The target is a putative TetR family transcriptional regulator from Nocardiaceae.

Target sequence: MIPTVRQRILDAALDEFYTAGFHAATMRTIAKRAGCSAANVYNHFDNKDELLVEILRAASDEQFTATRNALRKAGPAPAEQWTAAVVAHSLYTARNQRACLVANTELRYLDEVDRKRVVGSRDAQEHLFVTIAEAGVASGDFDVPHVHQAVTAVLTMCAGIALWYRPDGPLTAQAVADSYGVYALNLVGFRPA

Starting binder: SDEEEDDAALEGIRRFLIEGAAYVAKVLRTSDDDDEVYRALSAFHDAAEPLRERSDGIHRRRS

Here is the predicted structure of the unmutated complex.
Amino acid sequence: MIPTVRQRILDAALDEFYTAGFHAATMRTIAKRAGCSAANVYNHFDNKDELLVEILRAASDEQFTATRNALRKAGPAPAEQWTAAVVAHSLYTARNQRACLVANTELRYLDEVDRKRVVGSRDAQEHLFVTIAEAGVASGDFDVPHVHQAVTAVLTMCAGIALWYRPDGPLTAQAVADSYGVYALNLVGFRPA
Amino acid sequence: SDEEEDDAALEGIRRFLIEGAAYVAKVLRTSDDDDEVYRALSAFHDAAEPLRERSDGIHRRRS
Repeated sequence: MIPTVRQRILDAALDEFYTAGFHAATMRTIAKRAGCSAANVYNHFDNKDELLVEILRAASDEQFTATRNALRKAGPAPAEQWTAAVVAHSLYTARNQRACLVANTELRYLDEVDRKRVVGSRDAQEHLFVTIAEAGVASGDFDVPHVHQAVTAVLTMCAGIALWYRPDGPLTAQAVADSYGVYALNLVGFRPA
Repeated sequence: SDEEEDDAALEGIRRFLIEGAAYVAKVLRTSDDDDEVYRALSAFHDAAEPLRERSDGIHRRRS
């Protein structure tokens, strides 16, 4: 499948932000990487701030969609739901490392309005995890008295995959994600029946 | 070599984040002191910040 011109521009902008940093990236260098004219980039995006916002929103939305899809396929028990959500979240992070690294380092260059546009999808993702953890505590499956702090610790650990993961190294993205499912169950004090 | 040192650093980051989260979880389960819980999570979060800078340096060199 051939990506749209718009998607090629977004992919090129991500790669440019990743390799050169936000400040050094320009609409012209992004256009060169995308294989199109600067005028064509401007037809789709007003400036590089809008490119960064759209890249980060799309990544967050895709991760949220992947997580919801995994939850729909998983069994109803809190442990099954929690594991599916963590595995999907972690797998996305490992497979989309550049977007996650750019989010970690370049979000600070956005003004408050633009930052709010990006973090809304992240809040929705966090609420999925909180909801599952609360259900597990209520049912007695999980033993963690501070649900929000536990979710923060799990998501911080998962975000860290982008920092250390090497796609050409010995661990597959799936193997990493599966191991993080196990770590995250331990973190919420899962008690098998 | 520089590549071996970078790989060791990335592995160190991996282990630190897994072990740090496990420690925070232990405090969450065993402590009834909200300040101890807050300090543990904050320390984990604050220790992760320099790891981001080191990670960025390694990944940008390789790209």

All structures and binding outcomes here came from computation, and none was measured.

The first trial combined Arg14→Met in the binder's first helix with Phe44→Ser in its second. Arg14 had rested against target Trp164, and Phe44 against target Thr156. The pair was predicted to impair binding severely. No reliable bound arrangement emerged, and neither substitution could be blamed individually. The starting binder remained the parent sequence.

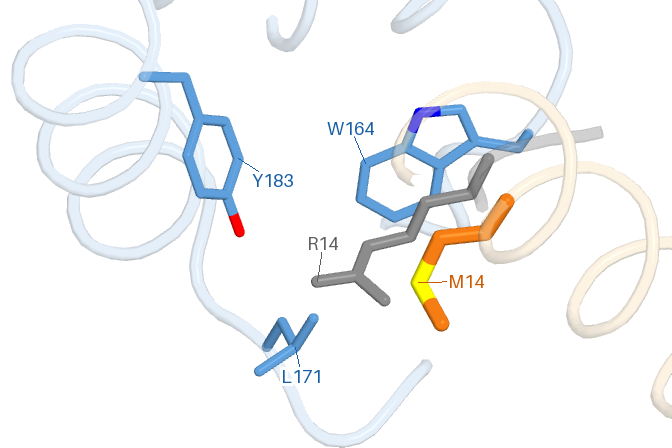
Arg14→Met near target Trp164, Leu171 and Tyr183, with the old side chain gray, the new one orange and target residues blue. Throughout, dashed lines are the polar contacts of just the one model drawn; the text counts only contacts that most of the models share.

His59→Asp replaced a second-helix residue that touched target Tyr18 and Leu101 and hydrogen-bonded to the backbone of target Leu163. The modelled interaction got weaker, and the substitution was dropped. Aspartate formed a hydrogen bond with target Tyr18 and a salt bridge with target Arg166, but binder Asp7 lost its own bridge to that arginine. The new polar contacts probably could not make up for the histidine ring's packing.

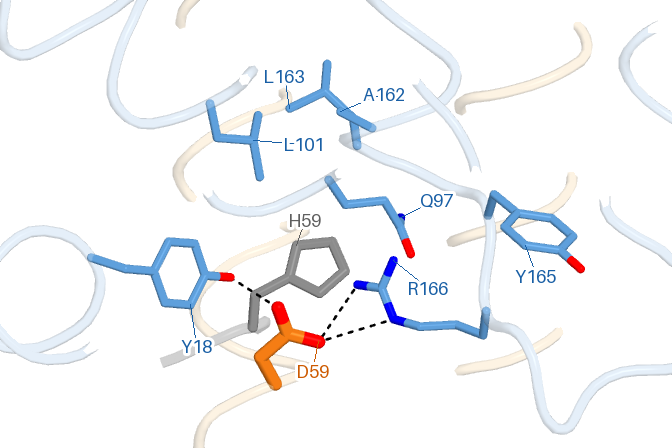
His59→Asp with target Tyr18, Leu101, Leu163 and Arg166.

Arg14→Leu changed only the binder residue lying against target Trp164. It was predicted to be highly damaging and was discarded. The binder could not be placed on the target with confidence, so there were no contacts to explain why.

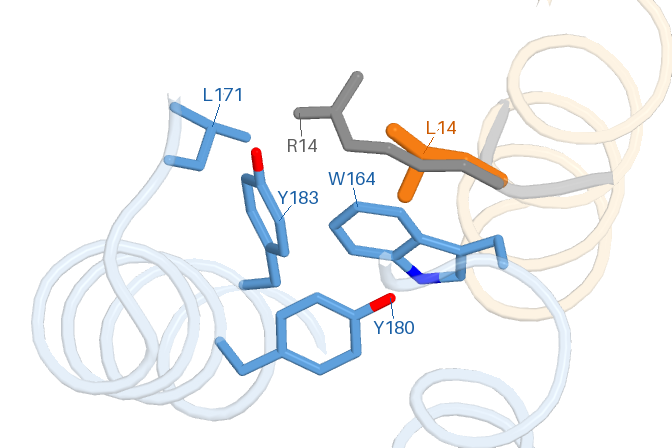
Arg14→Leu near target Trp164, Leu171, Tyr180 and Tyr183.

Leu28→Ile altered a first-helix residue nestled among target Val144, His146, Gln149 and Ala150. This was predicted to improve binding, and the variant became the parent sequence. Isoleucine exchanged the Val144 contact for target Pro145, while binder Ile18 reached target Met157 and binder Val37 reached Gln149. Branching closer to the backbone may have fitted this junction of loop and helix better.

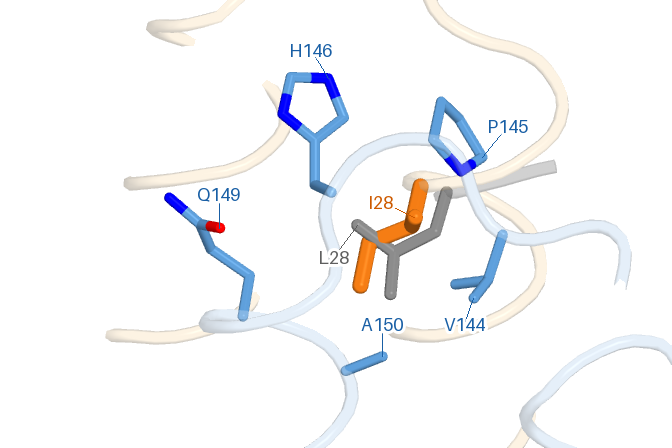
Leu28→Ile among target Val144, Pro145, His146, Gln149 and Ala150.

The next trial paired Tyr38→Glu and Ser55→Ala in the second helix. Tyr38 had no consistent target contact, whereas Ser55 touched target Leu163 and hydrogen-bonded to its backbone. The modelled interaction got stronger, and both entered the parent sequence. Glu38 likewise had no consistent partner at this stage, and Ala55 stayed against Leu163 without the hydrogen bond. A small, helix-favoring side chain plausibly suited that nonpolar neighbor, although the gain could not be assigned to either substitution.

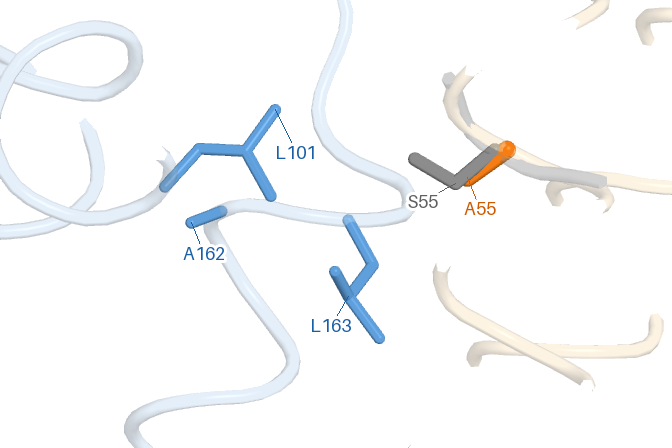
Ser55→Ala beside target Leu101, Ala162 and Leu163.

Leu17→Phe enlarged a first-helix residue whose only partner was target Gly160. It was predicted to be advantageous and was carried forward. The ring spread across target Thr156, Met157, Gly160 and Leu163, and binder His45 gained a hydrogen bond to Thr156. Because glycine has no side chain, it leaves room on a helix surface, which phenylalanine probably filled more completely.

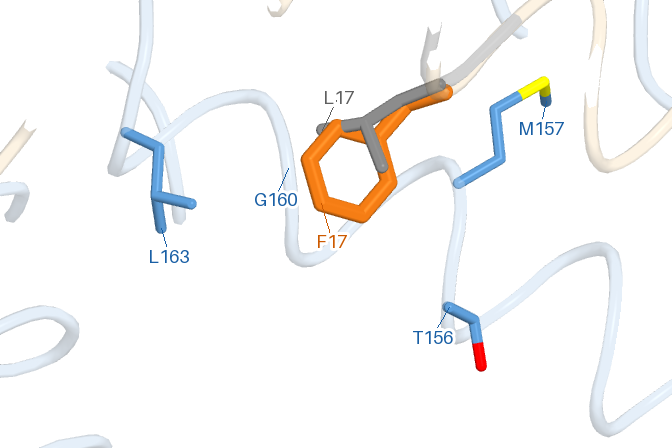
Leu17→Phe against target Thr156, Met157, Gly160 and Leu163.

Ala25→Gly and His59→Phe were tried together. In the first helix, Ala25 had touched target Leu187, while His59 contacted target Leu101 and the backbone of target Leu163. The pair was predicted to be tolerated, without a gain, so the parent sequence stood. Glycine only grazed Leu187, and phenylalanine lay against target Gln97, Leu101, Leu163 and Trp164. Broader ring packing may have offset the lost backbone hydrogen bond, something the small, charged aspartate could not offer.

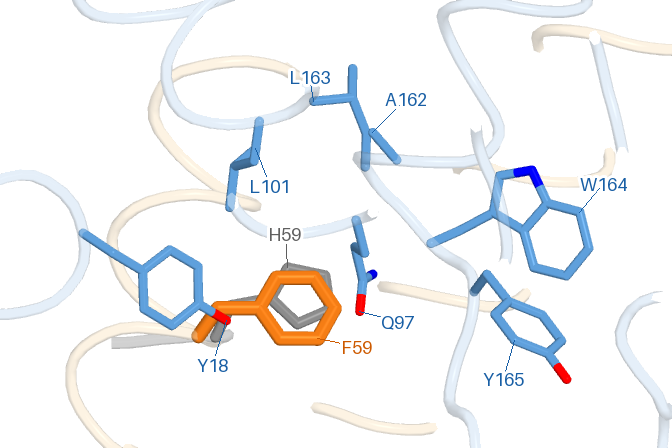
His59→Phe with target Gln97, Leu101, Leu163 and Trp164.

Arg52→Glu reversed the charge of a second-helix residue leaning on target Leu163. Predicted binding was essentially unchanged, and arginine was retained. Glutamate leaned on the same leucine, suggesting that the side chain's hydrocarbon portion mattered more than its charged tip.

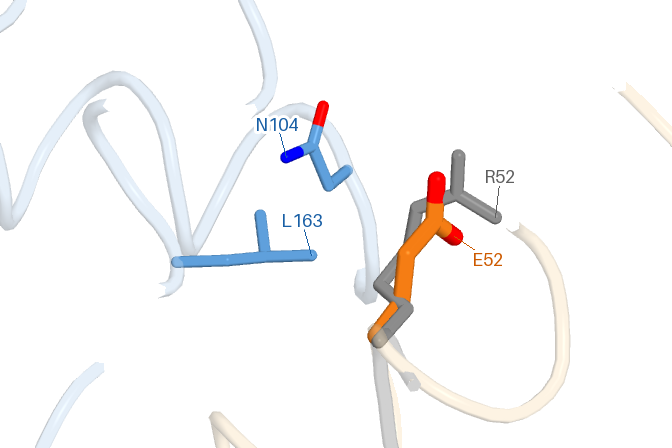
Arg52→Glu near target Asn104 and Leu163.

Ala55→Lys put a long, charged side chain where the binder's alanine met target Leu163. The modelled interaction became much weaker, and alanine stayed. Lysine merely brushed target Leu101, Ala162 and Leu163, and a new salt bridge between binder Glu49 and target Arg108 did not compensate. Since serine and alanine had both fitted, this site probably had little room for bulk or charge.

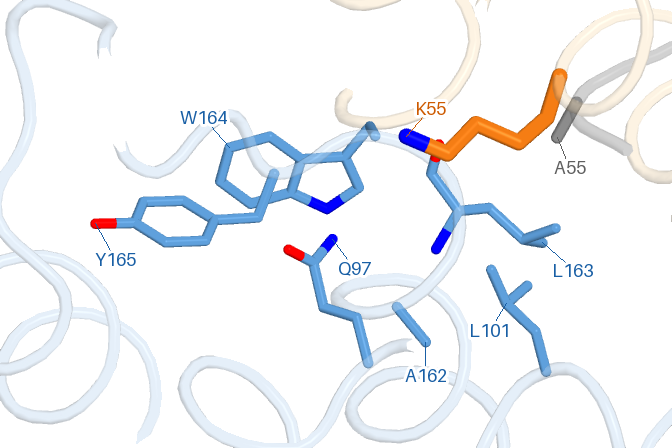
Ala55→Lys near target Leu101, Ala162, Leu163 and Trp164.

Leu51→Val shortened a second-helix residue that had only fleeting contact with target Leu163. It was predicted to be neutral and was not adopted. Valine had no regular target partner, but there had apparently been little to lose.

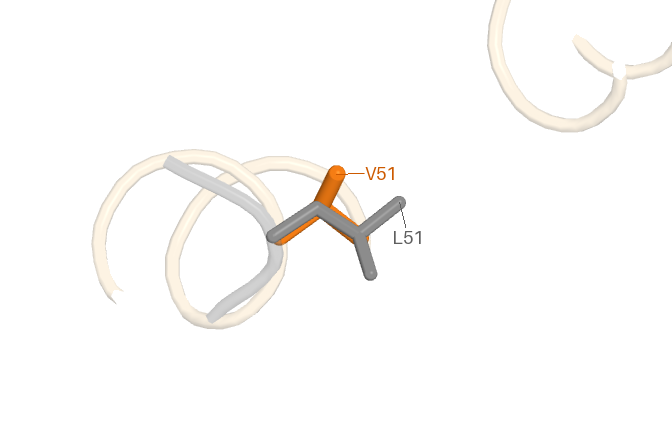
Leu51→Val, with no target residue close enough to be drawn.

Near the start of the first helix, Glu5→Leu replaced a residue with no lasting target contact. The modelled interaction held level, leaving the parent sequence in place. Leucine found no partner either, so its added hydrophobicity presumably had no target surface to act on.

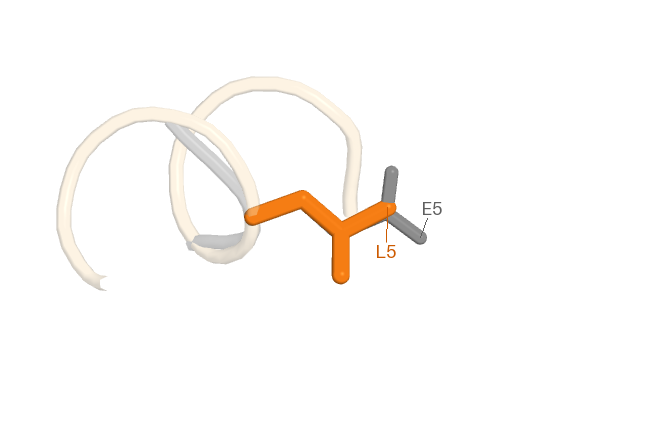
Glu5→Leu, with no target residue near enough to appear.

Another trial combined Phe17→Leu with Leu41→Ile. Phe17 had covered the patch around target Gly160, and Leu41, in the second helix, had contacted target Gln149, Thr152 and Ala153. Together they were predicted to impair binding greatly, and both were rejected. Leu17 kept only Gly160 and Ile41 only Gln149, while binder Val24 lost target Ala153. Thinner packing along this target helix was the likely cause. The earlier gain from phenylalanine implicated position 17, but the share due to position 41 was unknown.

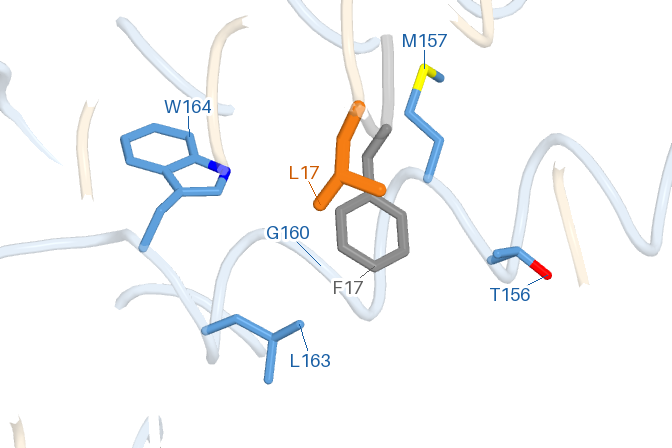
Phe17→Leu with target Thr156, Met157, Gly160 and Leu163.

Ala21→Pro was paired with Leu41→Tyr. Ala21, in the first helix, had touched target Met157, and Leu41 had sat on target Gln149, Thr152 and Ala153. The combination was predicted to be damaging and was set aside. Proline contacted target Ala153, Thr156 and Met157, but tyrosine hardly reached Thr152, and binder Phe17 lost Thr156 and Met157. Proline may have distorted the helix, or tyrosine may have fitted poorly; the trial could not separate these explanations.

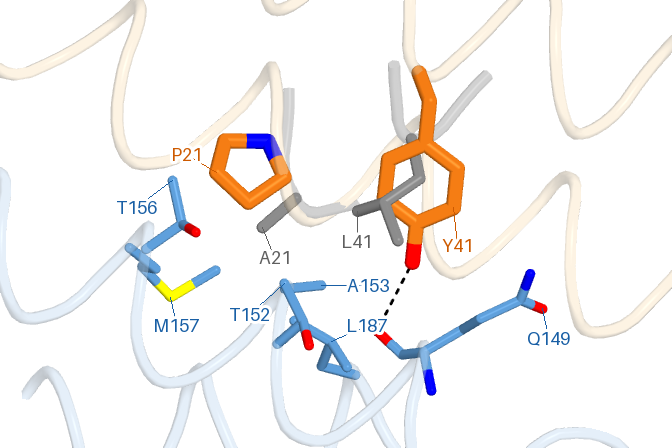
Ala21→Pro and Leu41→Tyr with target Gln149, Thr152, Ala153, Thr156 and Met157.

Asp34→Glu lengthened a second-helix residue that hydrogen-bonded to target His146. Predicted binding barely moved, so aspartate remained. Glutamate rested on His146 and hydrogen-bonded to target Gln149 instead, apparently an even exchange of polar partners.

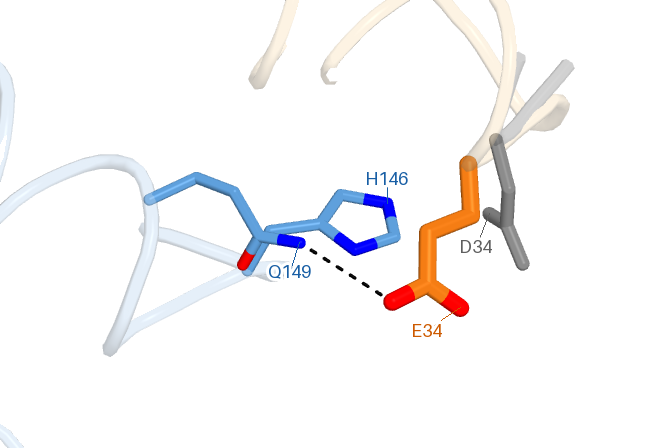
Asp34→Glu beside target His146 and Gln149.

Arg14→Gly removed the binder side chain that lay on target Trp164. The substitution was predicted to be tolerated, though it brought no advantage and was not kept. Glycine made only glancing contact with target Trp164 and Tyr180. Arginine was thus dispensable in this parent sequence, so its packing alone could not explain the earlier results with leucine and methionine. Those were tested in the starting binder, which may have been more easily unsettled.

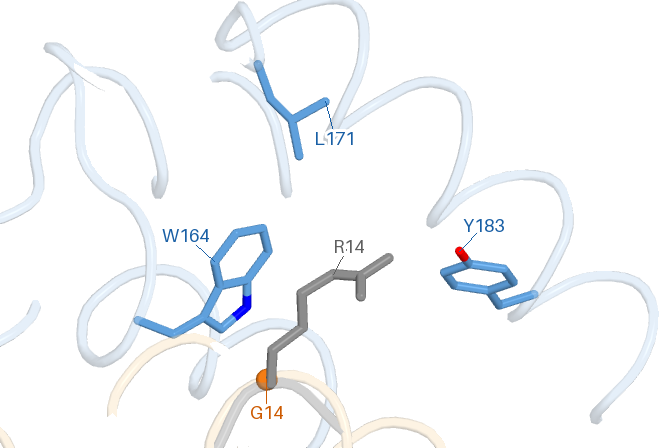
Arg14→Gly near target Trp164, Leu171 and Tyr183.

Ala25→Gly, on its own, removed the binder methyl group touching target Leu187. The modelled interaction was about as strong as before, and the parent sequence was retained. Contact with Leu187 faded, while binder Arg29 reached target Asp143 and hydrogen-bonded to the backbone of target Asn186, perhaps balancing the loss. This also suggested that His59→Phe had been roughly neutral in the earlier pair.

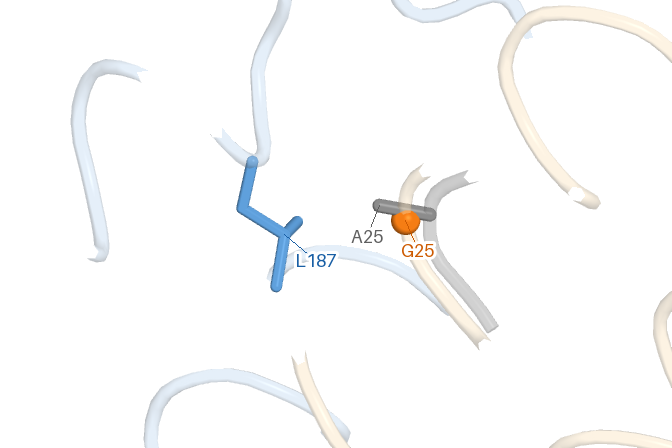
Ala25→Gly beside target Leu187.

The best design carried Leu17→Phe, Leu28→Ile, Tyr38→Glu and Ser55→Ala, and was predicted to bind far better than the starting binder. In its confidently modelled complex, binder Glu38 also hydrogen-bonded to target Gln149.

Final binder: SDEEEDDAALEGIRRFFIEGAAYVAKVIRTSDDDDEVERALSAFHDAAEPLRERADGIHRRRS

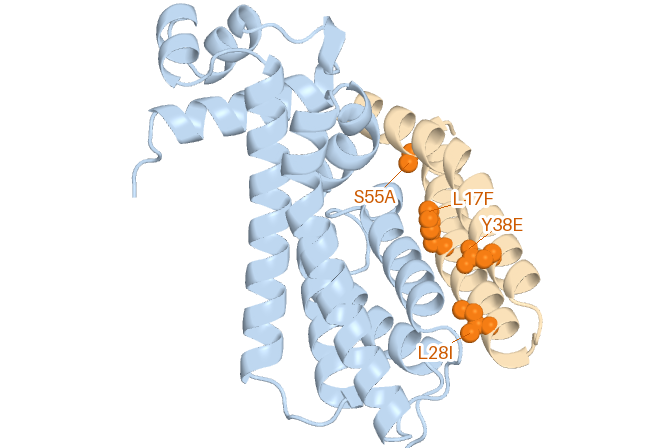
The whole final complex, with the target pale blue, the binder pale orange and side chains that differ from the start as orange spheres.

The predictions favored close, mostly nonpolar packing along the target helix running from Gln149 to Trp164. The clearest preferences were phenylalanine at binder position 17, over target Gly160, and isoleucine at 28, beside target Pro145 and His146. They also favored a small residue at 55, against target Leu163, and a ring such as histidine or phenylalanine at 59, near target Leu101. Binder Ala21, Leu41 and Phe44 lined the same target helix and appeared worth keeping, although they were changed only in pairs. Around this core, binder Leu10, Ile13 and Ile18 covered the target's aromatic residues Trp164, Tyr180 and Tyr183, while binder Asp7 and Arg60 formed salt bridges with target Arg166 and Glu106.

The substitutions tried at binder positions 5, 25, 34, 51 and 52 made little predicted difference. The predictions argued against lysine at 55, aspartate at 59 and, at least in the starting binder, leucine at 14, and gave reason for caution with proline at 21. New salt bridges did not rescue predicted binding when snug packing was lost.